# A nanobody interface on a Siphonobacter response regulator domain

The target was a response regulatory domain-containing protein from Siphonobacter, and the sequence used may represent just one of its domains. The site spanned strand residues, the helices flanking them and nearby loops, offering both hydrophobic and acidic side chains.

Target sequence: MKRKDKQVVLIVEDNKEYQSLLALGHEKSRISCDYIFADSAENALLYLHDESPNLILLDYELPGINGLQLLDQLKKSESWKGIPVLMFSMHGTDKLVDRAYARGVQGFMDKPDDYASAIELWQDLPTFWRSNDVIREWD

Starting nanobody (VHH): QVQLVESGGGLVQAEGSLRLSCLVSGDVLFIFSMGWYRQAPGKQREFVARISRSGRTNYADSVRGRFTISKDNSKKTLYLQMGSLQPEDTAVYYCRLLSFKIYWGQGTQVTVSS

Folding the sequences together gives this model.
């Protein structure tokens, strides 16, 4: 086996400063994956009609359709429900976390707010696309 | 299998202190956050404190300034240092781990006498 297709991460985030932080973190993390930003839930859905990412990073605080509403649409769709979703938020209350898990999110985290935490997020991501519904991938 | 085991509970006089521990055992590949919750008799389980993966802490208003949450990743242990304890802090305290799903410990009893 020479090499596998690159993993693709769809990042749903409207804030340009956070997009820049995540992009810089990716660069410094040296993680071998591609990523695409969608700046709204609506644009994320347009992307998903044409492409199939390996992971979705989903901001709760989105204008218009918020992250929980998008998560609900994703998990009701036969075409998209299998794509793992990690949600992040600046203010993840216990009620928001409970609602996200009830709707099938794979994980919930605080949004990175500095360089180091953005790098750590990227360095941790391979764990999540090796971690699917089949638990035998834990070695 | 993942298990959370709380310890450190007991009977303590008002204004006293206790330190709770929660040992995480099993193969947990990723921890998003850990926290402490409590349930007094006849009441719903309520949030006490939470620590994120990055180390950010959050506290319920009723315990801010009196309780301190911390973790030791090398020992896979979450702590709750409880000071200035009052009778209303009497409850079963539960450890929660947020990963691919939500894990709960069995709880440890804290009883504060006046």
């Amino acid at each position: 086996m020479k090499r596998k297709d690159k993993q693709v991460v769809l990042i749903v985030e409207d804030n340009k400063e956070y997009q820049s932080l995540l992009a810089l973190g990716h660069e410094k993390s040296r993680i071998s994956c591609d990523y695409i930003f969608a700046d709204s839930a609506e644009n994320a859905l347009l992307y998903l009609h044409d492409e199939s990412p390996n992971l979705i990073l989903l901001d709760y605080e989105l204008p218009g359709i918020n992250g929980l509403q998008l998560l609900d649409q994703l998990k009701k769709s036969e075409s998209w429900k299998g794509i793992p979703v990690l949600m992040f938020s600046m203010h993840g209350t216990d009620k928001l976390v409970d609602r996200a898990y009830a709707r099938g999110v794979q994980g919930f985290m605080d949004k990175p707010d500095d360089y180091a935490s953005a790098i750590e997020l990227w360095q941790d991501l391979p764990t999540f696309w090796r971690s699917n519904d089949v638990i035998r991938e834990w070695d | 299998q993942v298990q959370l085991v709380e310890s450190g509970g007991g009977l303590v006089q008002a204004e006293g202190s206790l330190r709770l521990s929660c040992l995480v055992s099993g193969d947990v590949l990723f921890i998003f956050s850990m926290g402490w919750y409590r349930q007094a008799p006849g009441k719903q389980r309520e949030f006490v404190a939470r620590i994120s993966r990055s180390g950010r802490t959050n506290y319920a208003d009723s315990v801010r300034g009196r309780f301190t949450i911390s973790k030791d990743n090398s020992k896979k242990t979450l702590y709750l240092q409880m000071g200035s304890l009052q009778p209303e802090d009497t409850a079963v305290y539960y450890c929660r781990l947020l990963s691919f799903k939500i894990y709960w410990g069995q709880g440890t009893q804290v009883t504060v006498s006046s």

Every structure and binding outcome described here was computed, and none was measured. Residues are numbered sequentially along each chain, not by an antibody scheme. A script chose the edits, and each candidate was made from and compared with the template, the best design up to that point.

## CDR1 and CDR3 against the target's helices

The first candidate carried F30S in CDR1, where the binder's Phe30 had packed against the target's Asp124 and Phe128. It came out far behind in the prediction, and no reliable pose emerged. Serine was probably too small and polar to replace a ring lying against another aromatic side chain.

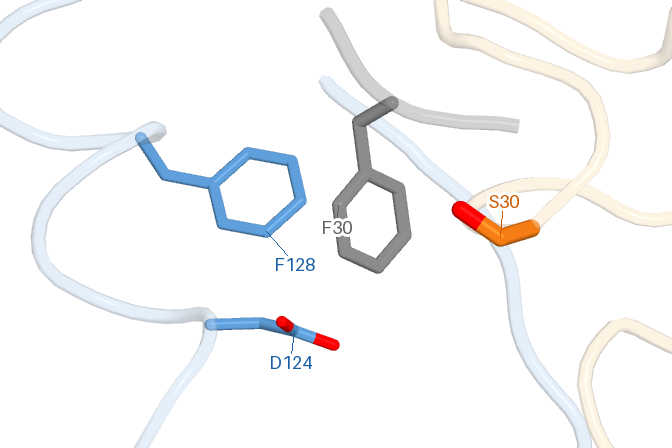
F30S overlaid on the template's pose near target Asp124 and Phe128, with the old side chain gray, the new one orange and target residues blue. Throughout, dashed lines are the polar contacts of just the one model drawn; the description keeps to bonds found in a majority of the models.

K101G removed a CDR3 lysine that only grazed the target's Tyr101. The modelled interaction was essentially unchanged, and the template was kept. Glycine made the same marginal contact, suggesting that the lysine side chain had contributed little.

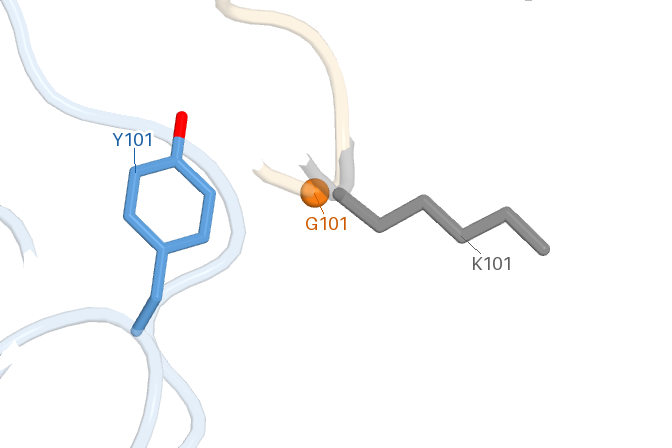
K101G in the binder, beside Tyr101 of the target.

The neighbouring Ile102, which rested against target Tyr101, was altered by I102Y. The result was a predicted loss. The complex could not be placed with confidence, but a longer, flatter side chain with a hydroxyl may have fitted poorly where the branched isoleucine had sat.

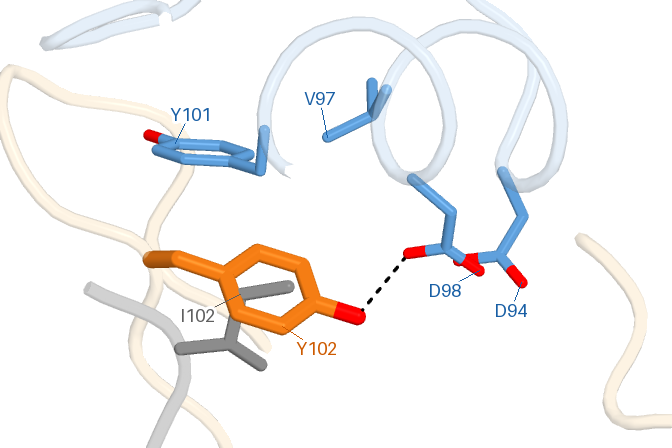
I102Y with target Asp94, Val97, Asp98 and Tyr101.

I102A shortened the same isoleucine to a methyl group. This candidate was expected to be a much weaker binder, and its pose was also uncertain. Alanine presumably offered Tyr101 too little surface; taken with the tyrosine result, this suggested a position sensitive to both size and shape.

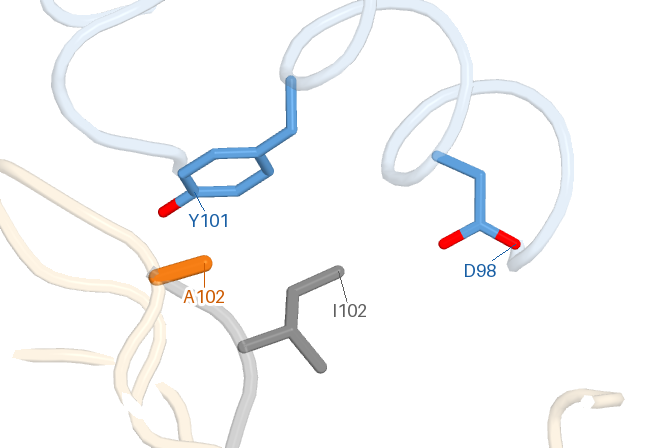
I102A near target Asp98 and Tyr101.

## CDR2 and the target's Asp110

S33G/S52T changed two binder serines: Ser33 in CDR1 had no consistent target contact, and Ser52 in CDR2 brushed the target's Asp110. The pair came out ahead in the prediction and became the template. Neither position changed its own contacts, although binder Phe32 now reached target Gln106 and binder Phe100 reached target Asn132. The loops may have settled differently, but neither edit could be credited separately.

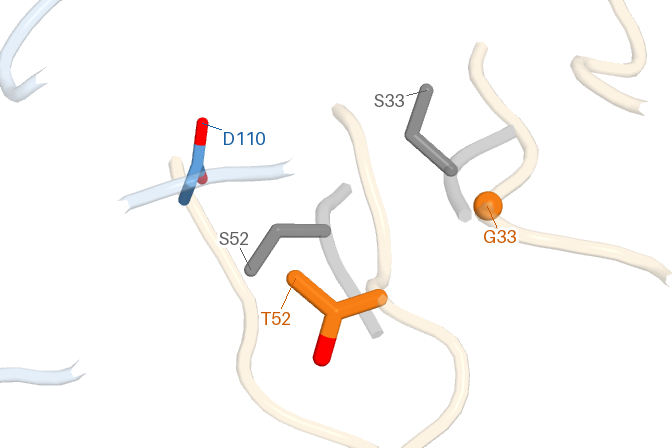
S33G/S52T, with target Asp110 drawn.

In this template, the binder's Arg50 formed a salt bridge with target Asp110, having paired with Asp94 in the starting model. Replacing it through R50L was predicted to diminish binding sharply. No dependable pose was obtained. Leucine could not supply the charge, and probably left a greasy group facing an acidic surface.

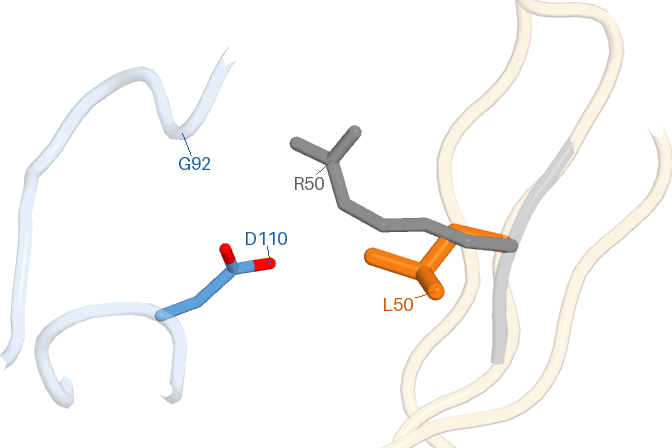
R50L overlaid on the template's pose, with target Gly92 and Asp110.

## The loops around the target's Phe128

F32T replaced a CDR1 ring that lay across the target's Leu86, Gln106, Gly107, Met109 and Phe128. The modelled interaction got weaker. Threonine hydrogen-bonded to the backbone of target Phe108 and packed against Phe108 and Met109, while binder Phe30 left Thr127 and took up contact with Leu86 and Met109. The new bond and this rearrangement apparently made up only in part for the missing ring.

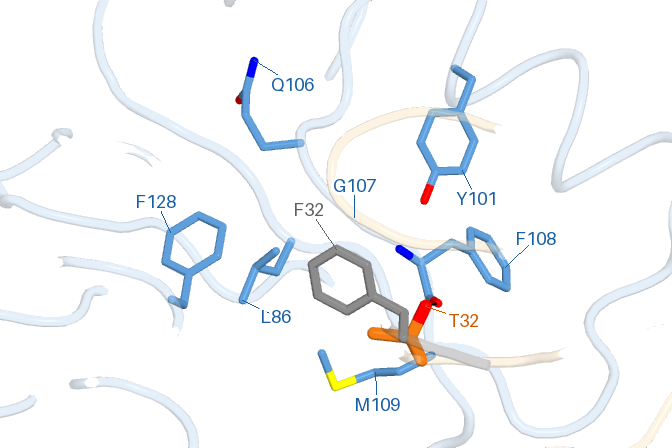
F32T among target Leu86, Gln106, Gly107, Phe108, Met109 and Phe128.

F32L put an aliphatic side chain into the same hydrophobic patch. A large predicted loss followed, with no trustworthy placement of the binder. Hydrophobicity alone seemed insufficient: leucine lacked both phenylalanine's broad, flat face and the hydroxyl that may have helped threonine.

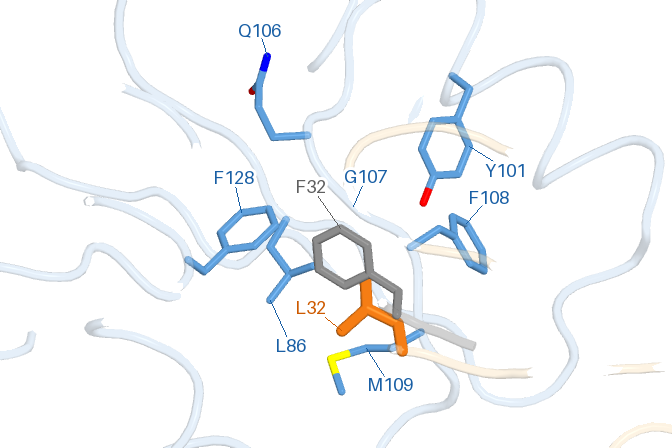
F32L facing target Leu86, Gly107, Met109 and Phe128.

F100W enlarged a CDR3 ring that had touched the target's Gln106, Phe128, Ser131, Asn132 and Ile135. The candidate came out behind in the prediction. Tryptophan retained only Gln106 and Asn132, and binder Phe32 lost its own contact with Gln106. The larger ring probably could not occupy the same position beside Phe128, so extra bulk brought less packing.

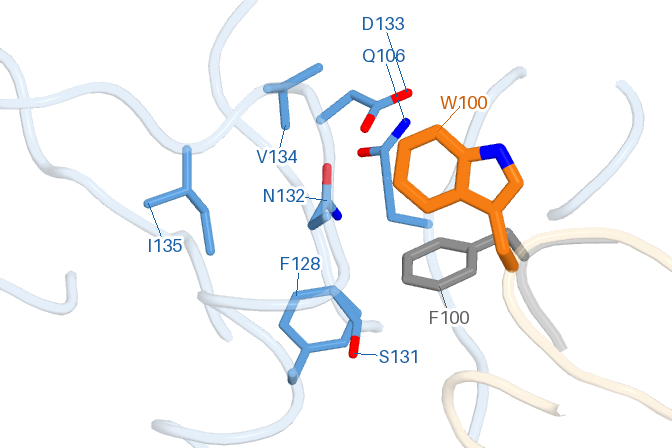
F100W with target Gln106, Phe128, Ser131, Asn132 and Ile135.

S99G removed the side chain of binder Ser99, whose backbone hydrogen-bonded to the target's Tyr101. It gave a predicted gain and was carried forward. The backbone bond persisted, and the contacts did not explain the improvement. Glycine may have let CDR3 adopt its bound shape with less strain.

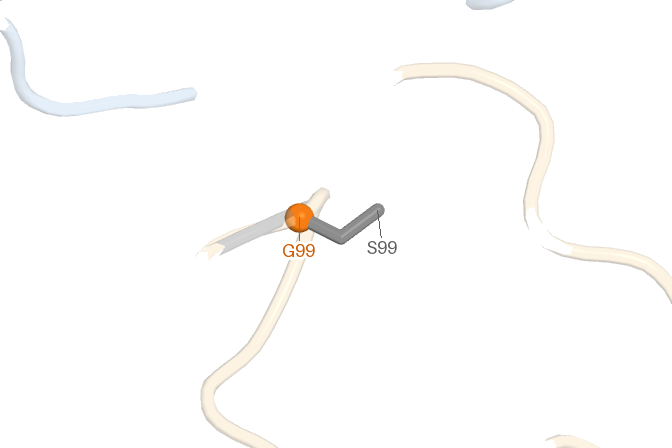
S99G, with no target residue near enough to be drawn.

F30T returned to the binder's Phe30, which by then packed against target Thr127, Phe128 and Ser131. The modelled interaction became much weaker. Threonine made a hydrogen bond to Ser131 but gave up the ring's packing; binder Leu29 also lost target Ile135, and binder Phe32 lost Gln106. A polar bond at the rim was apparently a poor exchange for covering Phe128.

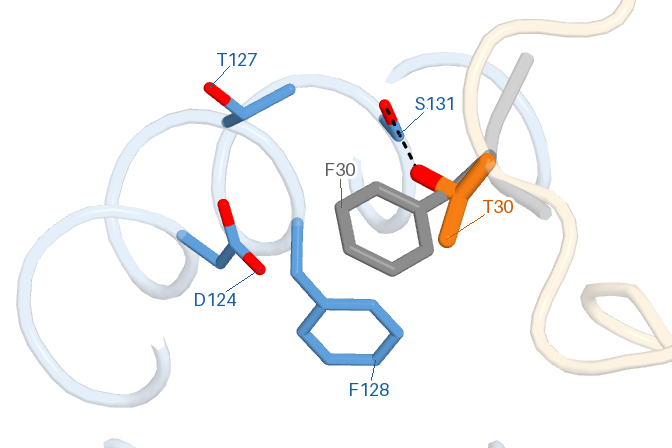
F30T near target Asp124, Thr127, Phe128 and Ser131.

F30R replaced that same ring with a long, positively charged side chain. This candidate was expected to be a far weaker binder, and its position on the target was unresolved. Although the target's Asp124 lay nearby, any attraction to it probably could not compensate for losing the aromatic contact.

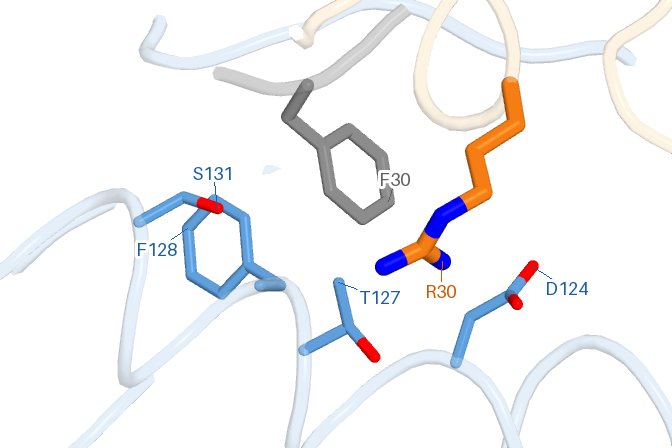
F30R overlaid on the template's pose, with target Asp124, Thr127, Phe128 and Ser131.

F32V placed a short, branched residue where binder Phe32 spanned the patch around target Leu86, Met109 and Phe128. It fell far behind in the prediction and yielded no convincing pose. Valine resembles threonine in shape but cannot form its side-chain hydrogen bond, which may explain why threonine had fared less badly. None of the three replacements matched phenylalanine.

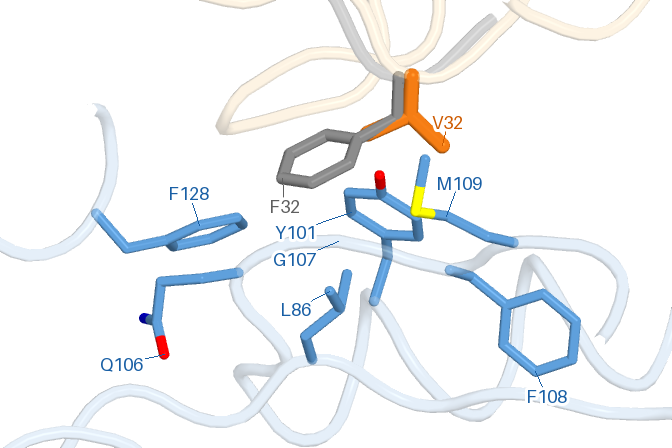
F32V with target Leu86, Gly107, Phe108, Met109 and Phe128.

## The polar margins of the interface

R96W/G99E altered two CDR3 residues: Arg96, which formed a salt bridge with target Asp94, and Gly99, whose backbone bonded to target Tyr101. Together they were predicted to diminish binding greatly, and the pose became unreliable. Removing a positive charge and adding a negative one near an acidic helix could have been costly, as could giving up glycine's flexibility. The two effects could not be separated.

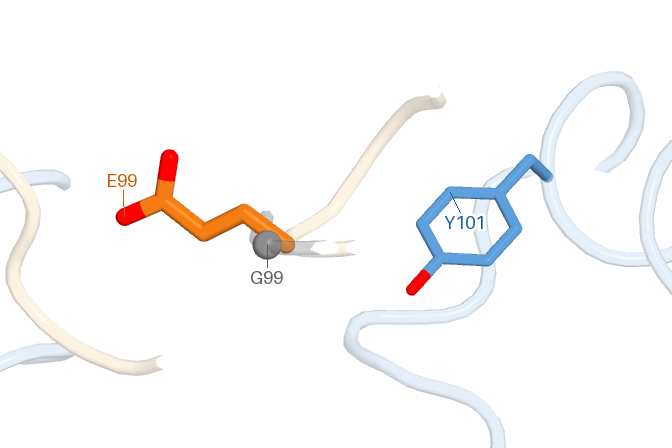
G99E of the R96W/G99E candidate, overlaid on the template's pose beside target Tyr101.

F30Y added a hydroxyl to the binder ring that contacted target Thr127, Phe128 and Ser131. The outcome was a predicted loss, though milder than with serine, threonine or arginine. Tyrosine hydrogen-bonded to Asp124 and packed against Asp124 and Thr127, but no longer against Phe128. Binder Leu29 also lost its backbone bond to target Ser131 and its packing with Val134 and Ile135. The hydroxyl may have drawn the ring away from its hydrophobic partner and shifted the loop with it.

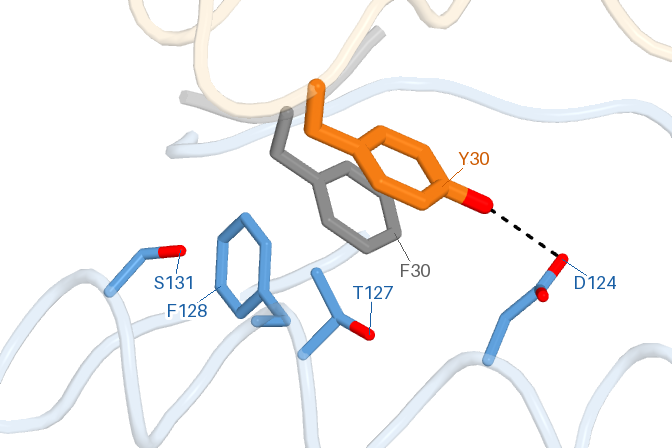
F30Y with target Asp124, Thr127, Phe128 and Ser131.

T52P introduced proline into CDR2, where Thr52 now packed against the target's Asp110. The edit was predicted to boost binding and entered the template. Proline touched Asp110 only lightly in this model, while binder Ser54 gained contact with target Glu120. Because direct contact had lessened, the benefit more likely came from proline restricting the loop to a suitable shape.

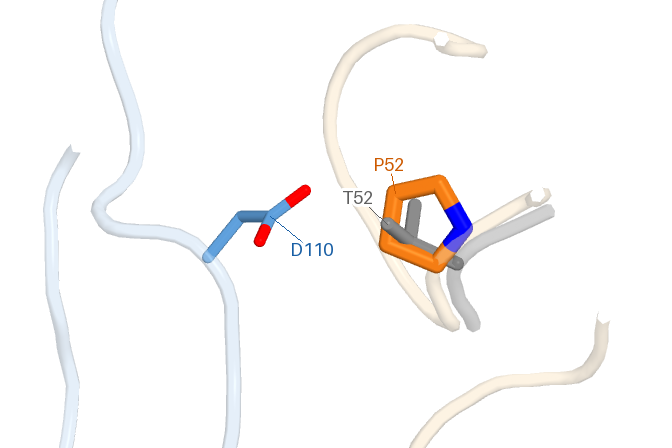
T52P beside target Asp110.

L98E put an acid in place of a CDR3 leucine that packed against target Val97 and Tyr101. The modelled interaction got stronger, and the edit was retained. Glutamate kept both contacts, presumably through its methylene groups. Elsewhere, binder Phe30 gained target Asp124, Phe32 gained Phe108, and framework Phe47 gained Asp94; binder Leu29 and Phe30 let go of Ser131, and Leu29 of Ile135. No new salt bridge accounted for the gain, which may have reflected a shift in how the whole nanobody sat.

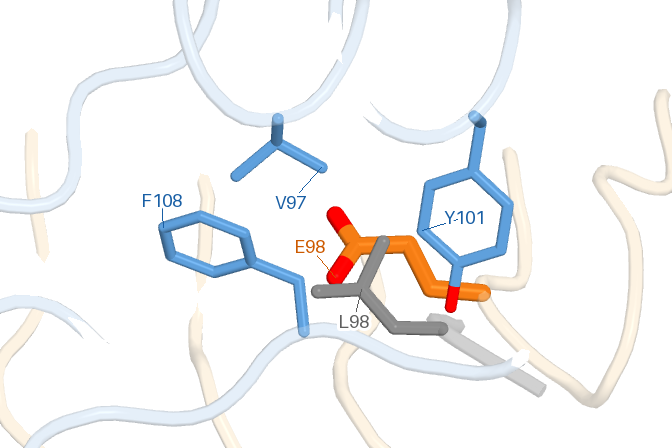
L98E with target Val97, Tyr101 and Phe108.

## The whole interface

The best design overall carried S33G/S52P/L98E/S99G, with position 52 having passed through threonine. It came out far ahead of the starting nanobody in the prediction, and its interface was modelled with confidence.

Final nanobody: QVQLVESGGGLVQAEGSLRLSCLVSGDVLFIFGMGWYRQAPGKQREFVARIPRSGRTNYADSVRGRFTISKDNSKKTLYLQMGSLQPEDTAVYYCRLEGFKIYWGQGTQVTVSS

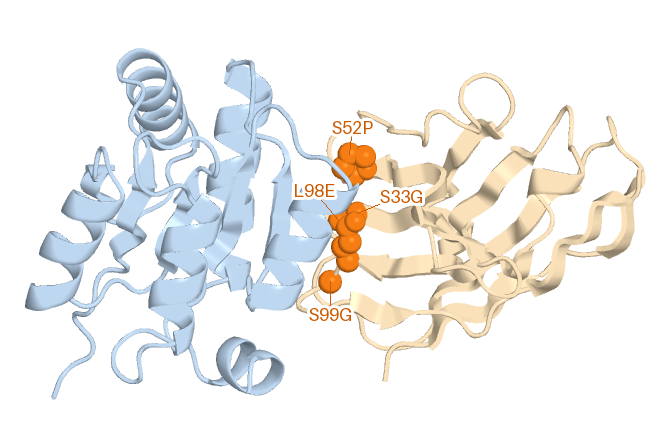
The final complex, with the target pale blue, the binder pale orange and side chains differing from the start shown as orange spheres.

The predictions favored a core of binder phenylalanines around the target's Phe128. In the final model, Phe32 also covered target Leu86, Gly107, Phe108 and Met109, Phe30 reached Asp124, and Phe100 reached Trp138. Every replacement tried at these positions lost ground, even when it added a hydrogen bond or a larger ring. The target's Tyr101 formed a second anchor, best served by isoleucine at binder position 102, glutamate over leucine at 98, and a backbone hydrogen bond from glycine at 99.

Around this core, the models paired the target's acids with binder arginines: Arg53 with Asp124, Arg56 with Asp110 and Asp113, and Arg96 with Asp98. Arg53 and Arg56 were never varied, and Arg96 only alongside another edit. Arginine was also strongly favored over leucine at position 50, although it had no evident target contact in the final model.

For this target, then, the predictions favored keeping the phenylalanines, Ile102 and the arginines while tuning the residues beside them, notably with proline at 52 and glycine at 99. They argued against trading aromatic packing for polar bonds, shrinking or enlarging the hydrophobic anchors, and replacing a positive charge with a hydrophobic group beside the target's acids.